Changing a minibinder against an SDR family oxidoreductase

The target was an SDR family oxidoreductase from the Terrabacteria group, or possibly one domain of it: MYSATKGGVIAFTKALAREVAAKGVTSNCICPGPTDTALLGQVAEFSEKLYQGLSRAIPMRRIGQPVDIAPAVAFLAGDGAAFITGQTLSVSGGLTMN

The starting binder had 89 residues: MSEPELVAYILEAFRDRGFEPLGEPTVRDDVPTLRVRSSRRRTLILITGDGAVHAVVRPRPDDDAPPARRSAEEVFDAIRRRFARFFRQ

Folding the sequences together gives this model.
Amino acid sequence: MYSATKGGVIAFTKALAREVAAKGVTSNCICPGPTDTALLGQVAEFSEKLYQGLSRAIPMRRIGQPVDIAPAVAFLAGDGAAFITGQTLSVSGGLTMN
Amino acid sequence: MSEPELVAYILEAFRDRGFEPLGEPTVRDDVPTLRVRSSRRRTLILITGDGAVHAVVRPRPDDDAPPARRSAEEVFDAIRRRFARFFRQ
Repeated sequence: MYSATKGGVIAFTKALAREVAAKGVTSNCICPGPTDTALLGQVAEFSEKLYQGLSRAIPMRRIGQPVDIAPAVAFLAGDGAAFITGQTLSVSGGLTMN
Repeated sequence: MSEPELVAYILEAFRDRGFEPLGEPTVRDDVPTLRVRSSRRRTLILITGDGAVHAVVRPRPDDDAPPARRSAEEVFDAIRRRFARFFRQ
């Protein structure tokens, strides 16, 4: 599922960035990896081995948390990212890379 | 990933950095949308059904232009419609 939509997200982000850059508008996208939400917690409740296997597949050896994702979004919204546009950033502990 | 959980954490991260929410999160054409503002930037955050988070950030105007400075949102909507087939599946 994620890989099927990645090209579309990247293309959309680039197209919008080009369309609006002259107005000083930036356009970027964050693509989260596996993230510990209510759904993933249900998996851990029924199969700790499956949850641990997913954690081991991630290069950083842990499932992401919403708190791992949100600051990257806020950074791209802030003044420090004013010259960053057209970019798609995977926040996945290294599981996915663009 | 559950979009409401992610939205709540994003809003909290914005508050921690001094961003001001501009009303409640909304849903337009199945895309959750957040609007936030800082003293220097106005941000439109959209979360698609695949969990990707789009950050479209407009500077506070350097000019004293009239309220027609909503073109970034209009362009976003127009381009989103052009790419709708990529996101409706």

The site had three parts. The binder's fourth strand paired with a target strand running through Thr26, Asn28 and Ile30. Its first helix lay against a largely nonpolar target surface from Pro66 to Ala77, and its second helix covered the target's Gly8, Val9, Phe12 and Leu16. All structures and binding effects described here were predicted by computer, not measured in a laboratory.

Each step was made on the working design, the best one so far. The first, p.Arg80Ala, changed a second-helix residue with no steady target contact. Relative to the starting binder, it did not appreciably alter the predicted association. Alanine made no lasting contact either, suggesting that the position contributed little, and the arginine stayed.

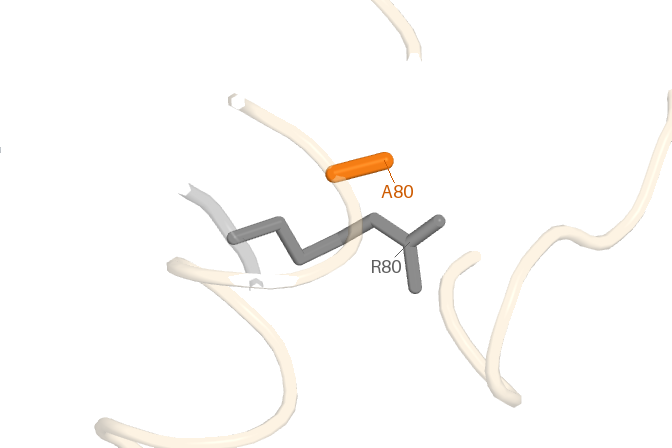
The p.Arg80Ala change, with no target residue close enough to draw; close-ups show the old side chain in gray, the new in orange and target residues in blue. Here and below, any dashes link polar atoms that lie close in one sampled model; a bond that most other predictions lack is treated as absent in the text.

Next, p.Glu5Ala shortened a first-helix side chain that rested against the target's Thr37. The change was computed to be about affinity-neutral and was not kept. The Thr37 contact disappeared, so it was probably worth little.

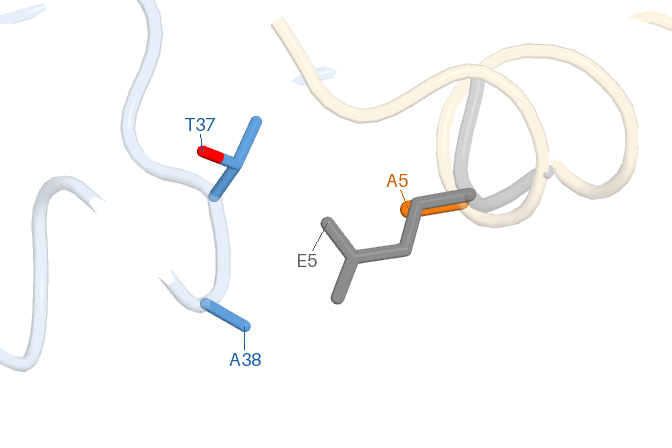
The p.Glu5Ala change beside the target's Thr37 and Ala38.

The change p.Leu6Lys replaced the neighboring leucine, which sat against the target's Ile69. Predicted binding was weaker, and leucine stayed. The variant could not be placed reliably on the target. A likely reason was that lysine brought a charge to a nonpolar contact, where giving up its surrounding water would be costly.

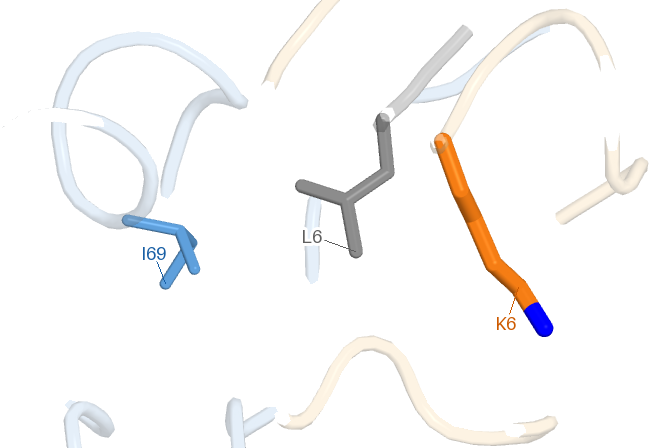
The p.Leu6Lys change beside the target's Ile69.

The step p.Tyr9Arg + p.Phe87Val changed both helices. Tyr9 had touched the target's Pro66 and Val67, and Phe87 its Val9 and Phe12. With both introduced, the binder was predicted to bind more tightly and became the working design. Arg9 kept the tyrosine's partners, plausibly through its long hydrocarbon stem, while Val87 made no steady contact. The binder's Glu3 reached the target's Thr37, and its His54 formed a hydrogen bond to the target's Ser27. Neither change could be credited alone.

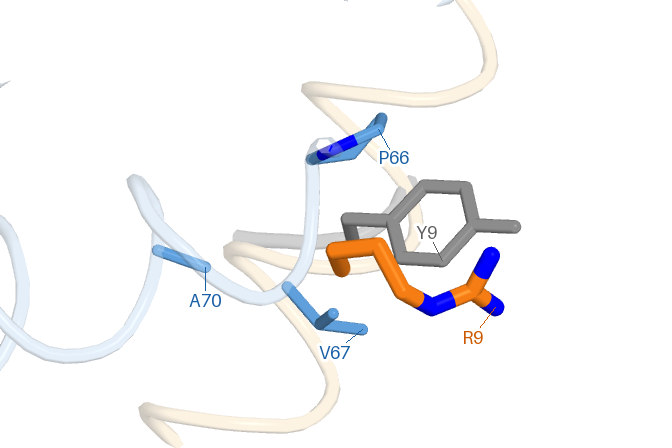
The p.Tyr9Arg change beside the target's Pro66, Val67 and Ala70.

In the second helix, p.Arg82Tyr replaced a residue that lay against the target's Phe12 and formed a salt bridge with its Glu19. Predicted binding suffered greatly, and the change was dropped. Tyrosine still met Phe12, but the bridge was gone, as was the contact between the binder's Arg41 and the target's Gly78. The rigid, bulky ring may have fitted poorly, although the contacts alone did not establish the cause.

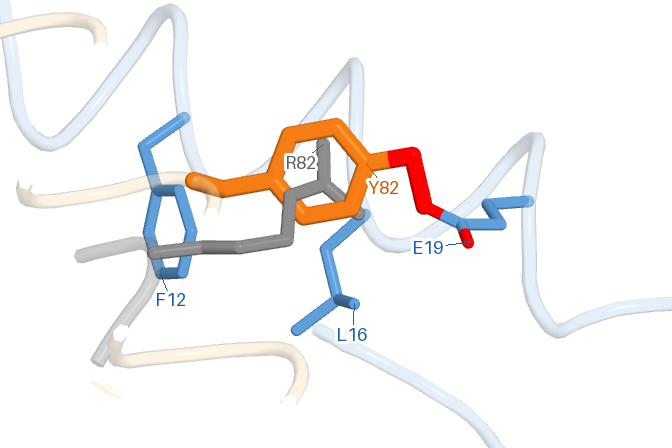
The p.Arg82Tyr change with the target's Phe12, Leu16 and Glu19.

On the fourth strand, p.Val57Leu enlarged a residue that paired backbone to backbone with the target's Thr26 and touched its Ala77. Relative to the working design, it weakened the modelled association and was rejected. The binder shifted, Leu57 held neither contact, and the salt bridge from the binder's Arg40 to the target's Asp79 broke. There was probably too little room for the longer side chain.

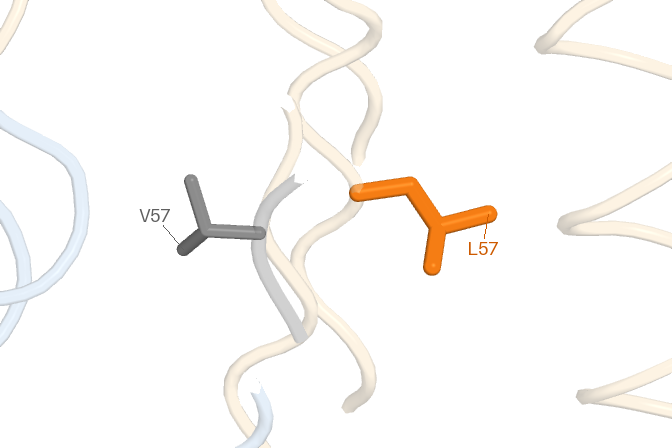
The p.Val57Leu change, with no target residue close enough to draw.

The change p.Val57Asp put an acid in place of the same valine, between the target's Thr26 and Ala77. It was predicted to be affinity-reducing and was not retained. Again the binder shifted and position 57 lost its contacts; the backbone bond from the binder's Val53 to the target's Ile30 also went. A charge was probably hard to accommodate in so confined a spot.

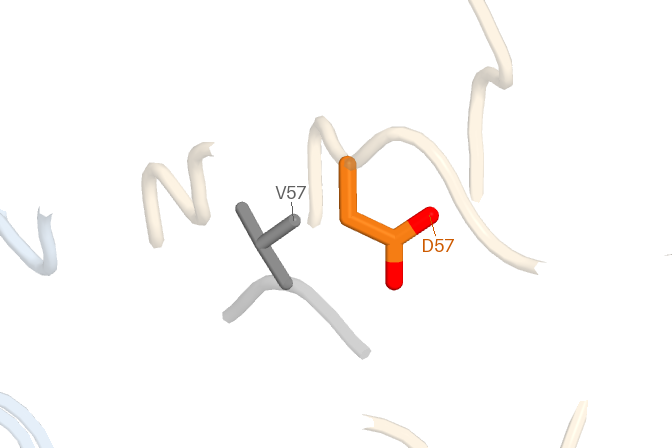
The p.Val57Asp change, with no target residue near enough to show.

Earlier in that strand, p.Val53Arg replaced a valine that bonded to the backbone of the target's Ile30 and nestled against its Val73. Computed binding was weaker, so valine stayed. Arginine preserved the backbone bond but lost Val73, and the binder's Arg40 and Arg41 let go of the target's Asp79. A compact, nonpolar side chain seemed to suit this spot better.

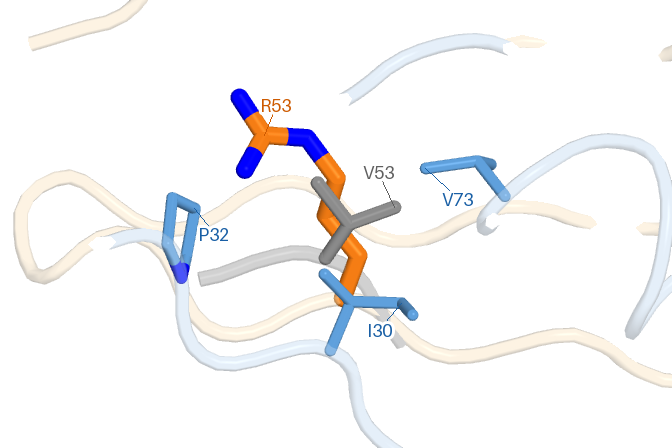
The p.Val53Arg change among the target's Ile30, Pro32 and Val73.

The change p.Gly51Tyr added a ring to the fourth strand where glycine had only grazed the target's Pro32. The result was a weaker binder in the prediction, and it was set aside. Tyrosine merely brushed the target's Ile30, Cys31 and Pro32, while the binder's Glu3 and Arg41 lost contacts. The added bulk may have disturbed how the binder sat.

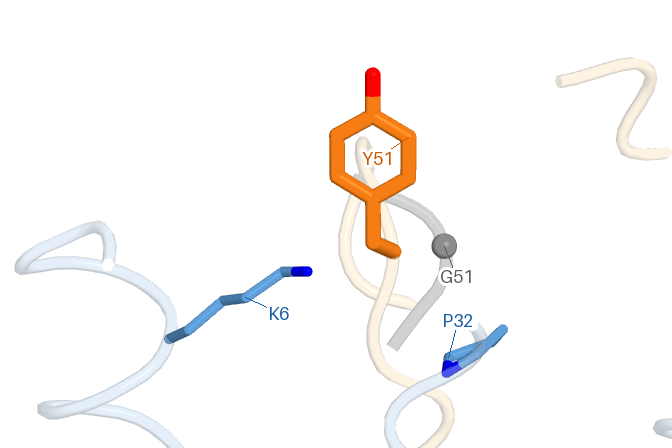
The p.Gly51Tyr change near the target's Lys6 and Pro32.

The step p.Arg9Leu + p.Val53Leu replaced the first-helix residue on the target's Pro66 and Val67 and the strand residue on its Ile30 and Val73. Modelled binding suffered, and neither change was kept. Leu9 reached only Pro66, and Leu53 kept its backbone bond but missed Val73. Being nonpolar apparently did not guarantee a fit, though the cost could not be divided between the two.

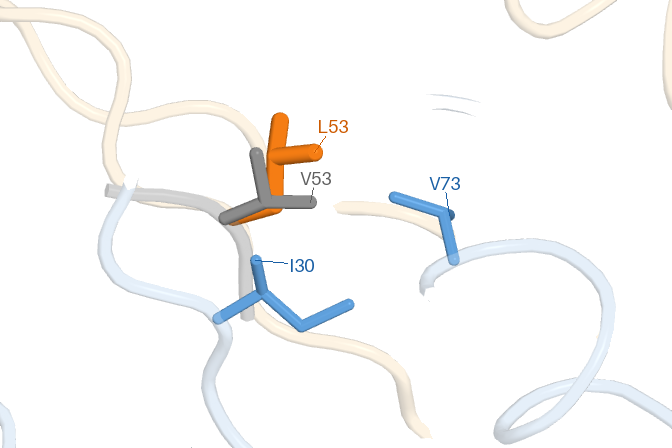
The p.Val53Leu change beside the target's Ile30 and Val73.

In the first helix, p.Glu3Tyr + p.Leu6Arg replaced a glutamate hydrogen-bonded to the target's Thr37 and the leucine touching its Pro66 and Ile69. The pair greatly weakened the predicted association and was discarded. No dependable bound arrangement emerged. As with lysine earlier, a positive charge at position 6 was a plausible culprit, but the tyrosine may have contributed.

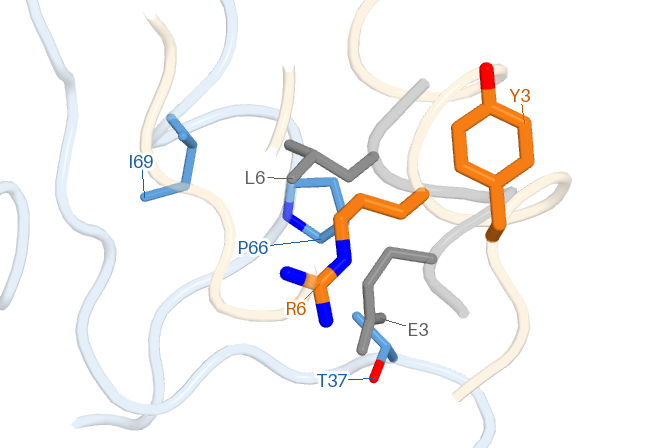
The p.Glu3Tyr + p.Leu6Arg changes with the target's Thr37, Pro66 and Ile69.

The change p.Ala78Arg lengthened a second-helix residue that had no lasting contact with the target. It was computed to be affinity-enhancing and entered the working design. Arginine made no steady contact either, so the contacts did not explain the gain.

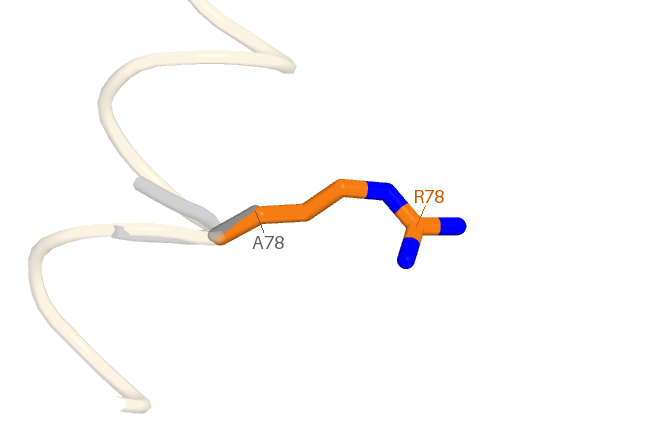
The p.Ala78Arg change, with no target residue close enough to draw.

In the loop before the fourth strand, p.Asp50Lys reversed the charge of a residue that skimmed the target's Ser3, Ala4 and Lys6. Predicted binding was weaker, and aspartate stayed. The new lysine made no steady contact, perhaps because the target's positively charged Lys6 repelled it.

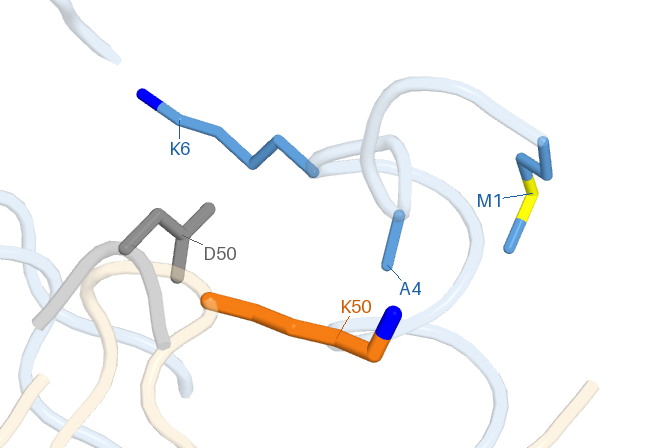
The p.Asp50Lys change near the target's Met1, Ala4 and Lys6.

The change p.Val57Ser returned to the strand valine that met the target's Thr26 and Ala77. Once it was introduced, the binder was expected to bind more tightly, and it became the working design. Serine kept both contacts and added hydrogen bonds to Thr26 and to the backbone of Ala77. Small and uncharged, it probably fitted where leucine and aspartate had not, while offering a hydroxyl group that valine lacked.

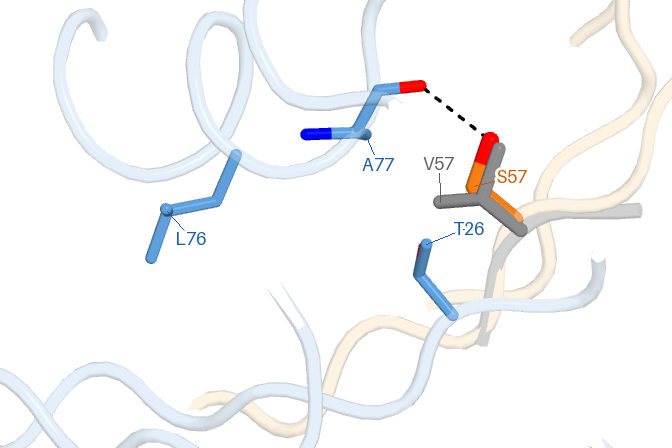
The p.Val57Ser change among the target's Thr26, Leu76 and Ala77.

Next, p.Arg82Asp reversed the charge of the second-helix residue touching the target's Phe12 and Glu19. Predicted binding was essentially unaffected, and arginine stayed. Aspartate kept the Phe12 contact without the salt bridge. The bridge therefore seemed dispensable, and tyrosine's earlier penalty more likely came from its size or shape.

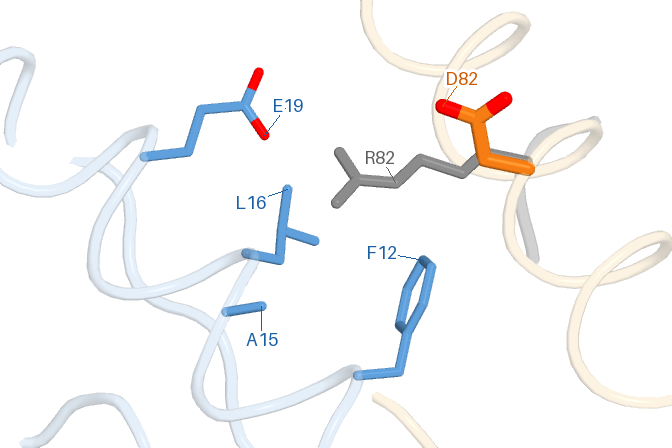
The p.Arg82Asp change with the target's Phe12, Ala15, Leu16 and Glu19.

The change p.Arg58Pro replaced a fourth-strand residue lying against the target's Val25. It weakened the computed association relative to the working design and was dropped. Proline only brushed the target's Gly24 and Val25, and the binder's Ser57 lost its hydrogen bond to the target's Ala77. Proline's constrained backbone may have distorted the strand.

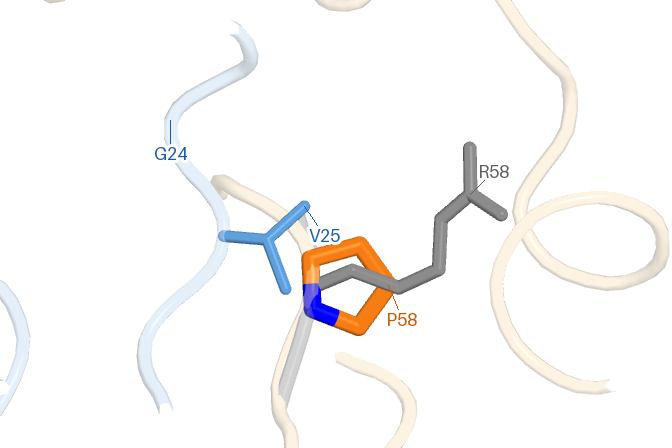
The p.Arg58Pro change beside the target's Gly24 and Val25.

In the first helix, p.Phe14Ala removed a ring that covered the target's Val73, Ala74 and Ala77. The prediction was roughly affinity-neutral, and phenylalanine remained. Alanine scarcely reached Ala74, but the binder's Phe19 met the target's Ala77, and its Ser38 and Arg40 formed hydrogen bonds to the target's Asp79. These gains may have offset the losses.

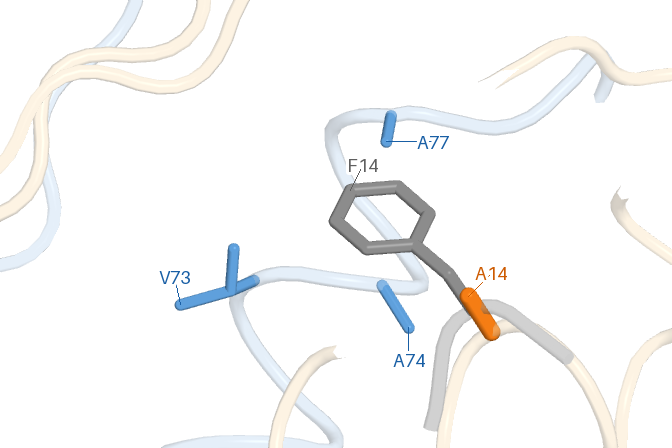
The p.Phe14Ala change facing the target's Val73, Ala74 and Ala77.

At the end of the fourth strand, p.Pro59His replaced a proline resting on the target's Gly24. Modelled binding was stronger, and the change joined the working design. Histidine itself hardly touched Gly24. Although some contacts elsewhere were lost, the binder's Phe19 settled onto the target's Ala74 and Ala77, and its Ser38 bonded to the target's Asp79. The benefit was probably indirect, perhaps from a less constrained backbone.

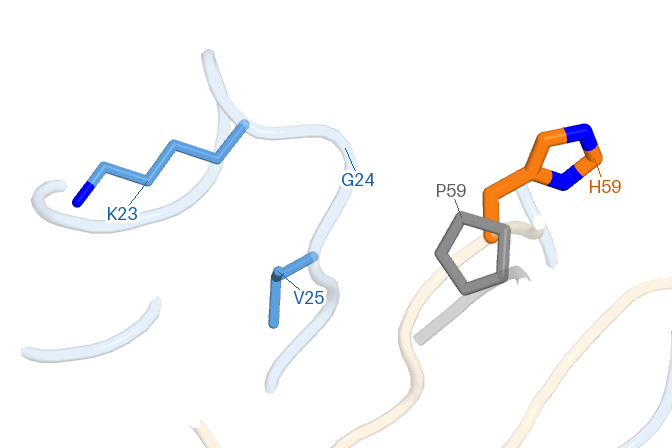
The p.Pro59His change near the target's Lys23, Gly24 and Val25.

The change p.Gly51Leu gave a side chain to the strand glycine that lightly touched the target's Ile30 and Pro32. The binder was predicted to become weaker, and glycine stayed. Leucine reached the target's Tyr2, Ala4, Thr5, Lys6 and Val9, yet the binder's Phe19 lost the target's Ala74 and Ala77. As with tyrosine, bulk here may have unsettled the rest of the interface.

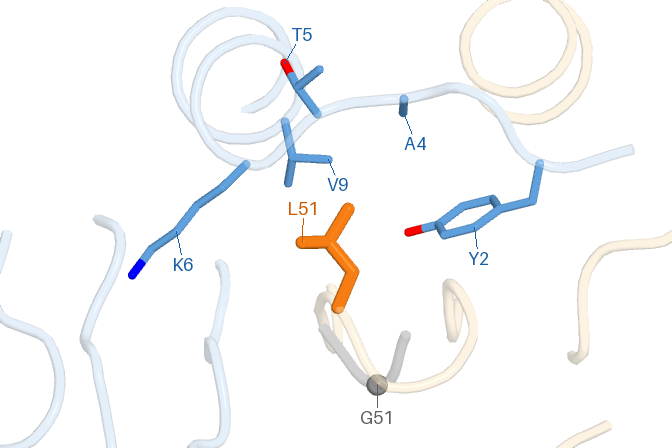
The p.Gly51Leu change among the target's Tyr2, Ala4, Thr5, Lys6 and Val9.

The best design carried p.Tyr9Arg + p.Val57Ser + p.Pro59His + p.Ala78Arg + p.Phe87Val. It was predicted to bind far better than the starting binder, with a confidently modelled interface. Its sequence was: MSEPELVARILEAFRDRGFEPLGEPTVRDDVPTLRVRSSRRRTLILITGDGAVHAVSRHRPDDDAPPARRSAEEVFDRIRRRFARFVRQ

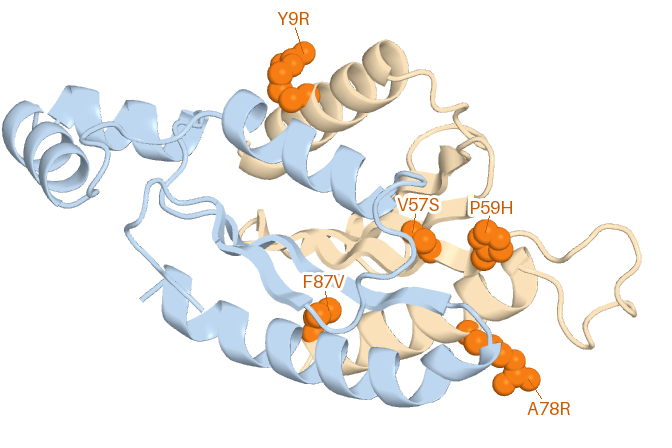
The final complex, with the target in pale blue, the binder in pale orange and side chains that differ from the start as orange spheres.

Overall, the predictions favored a binder whose residues 53, 55 and 57 paired with the backbone of the target's Ile30, Asn28 and Thr26. Along that binder strand, they preferred glycine at 51, compact valine at 53, small and polar serine at 57, and no proline at 58 or 59. On either side, the favored design laid nonpolar residues on the target's helices: Leu6 on Ile69, Ile10 on Ala70 and Val73, Phe19 on Ala74 and Ala77, and Ile79, Phe83 and Phe86 around Phe12 and Leu16. Of these, only Leu6 was tested.

The predictions also preferred aspartate to lysine at binder position 50, near the target's Lys6, while the binder's Glu5 contact, Phe14 ring and Arg82 salt bridge each appeared expendable. They disfavored positive charge at binder positions 6 and 53, bulk at 51, a larger or acidic side chain at 57, and tyrosine at 82.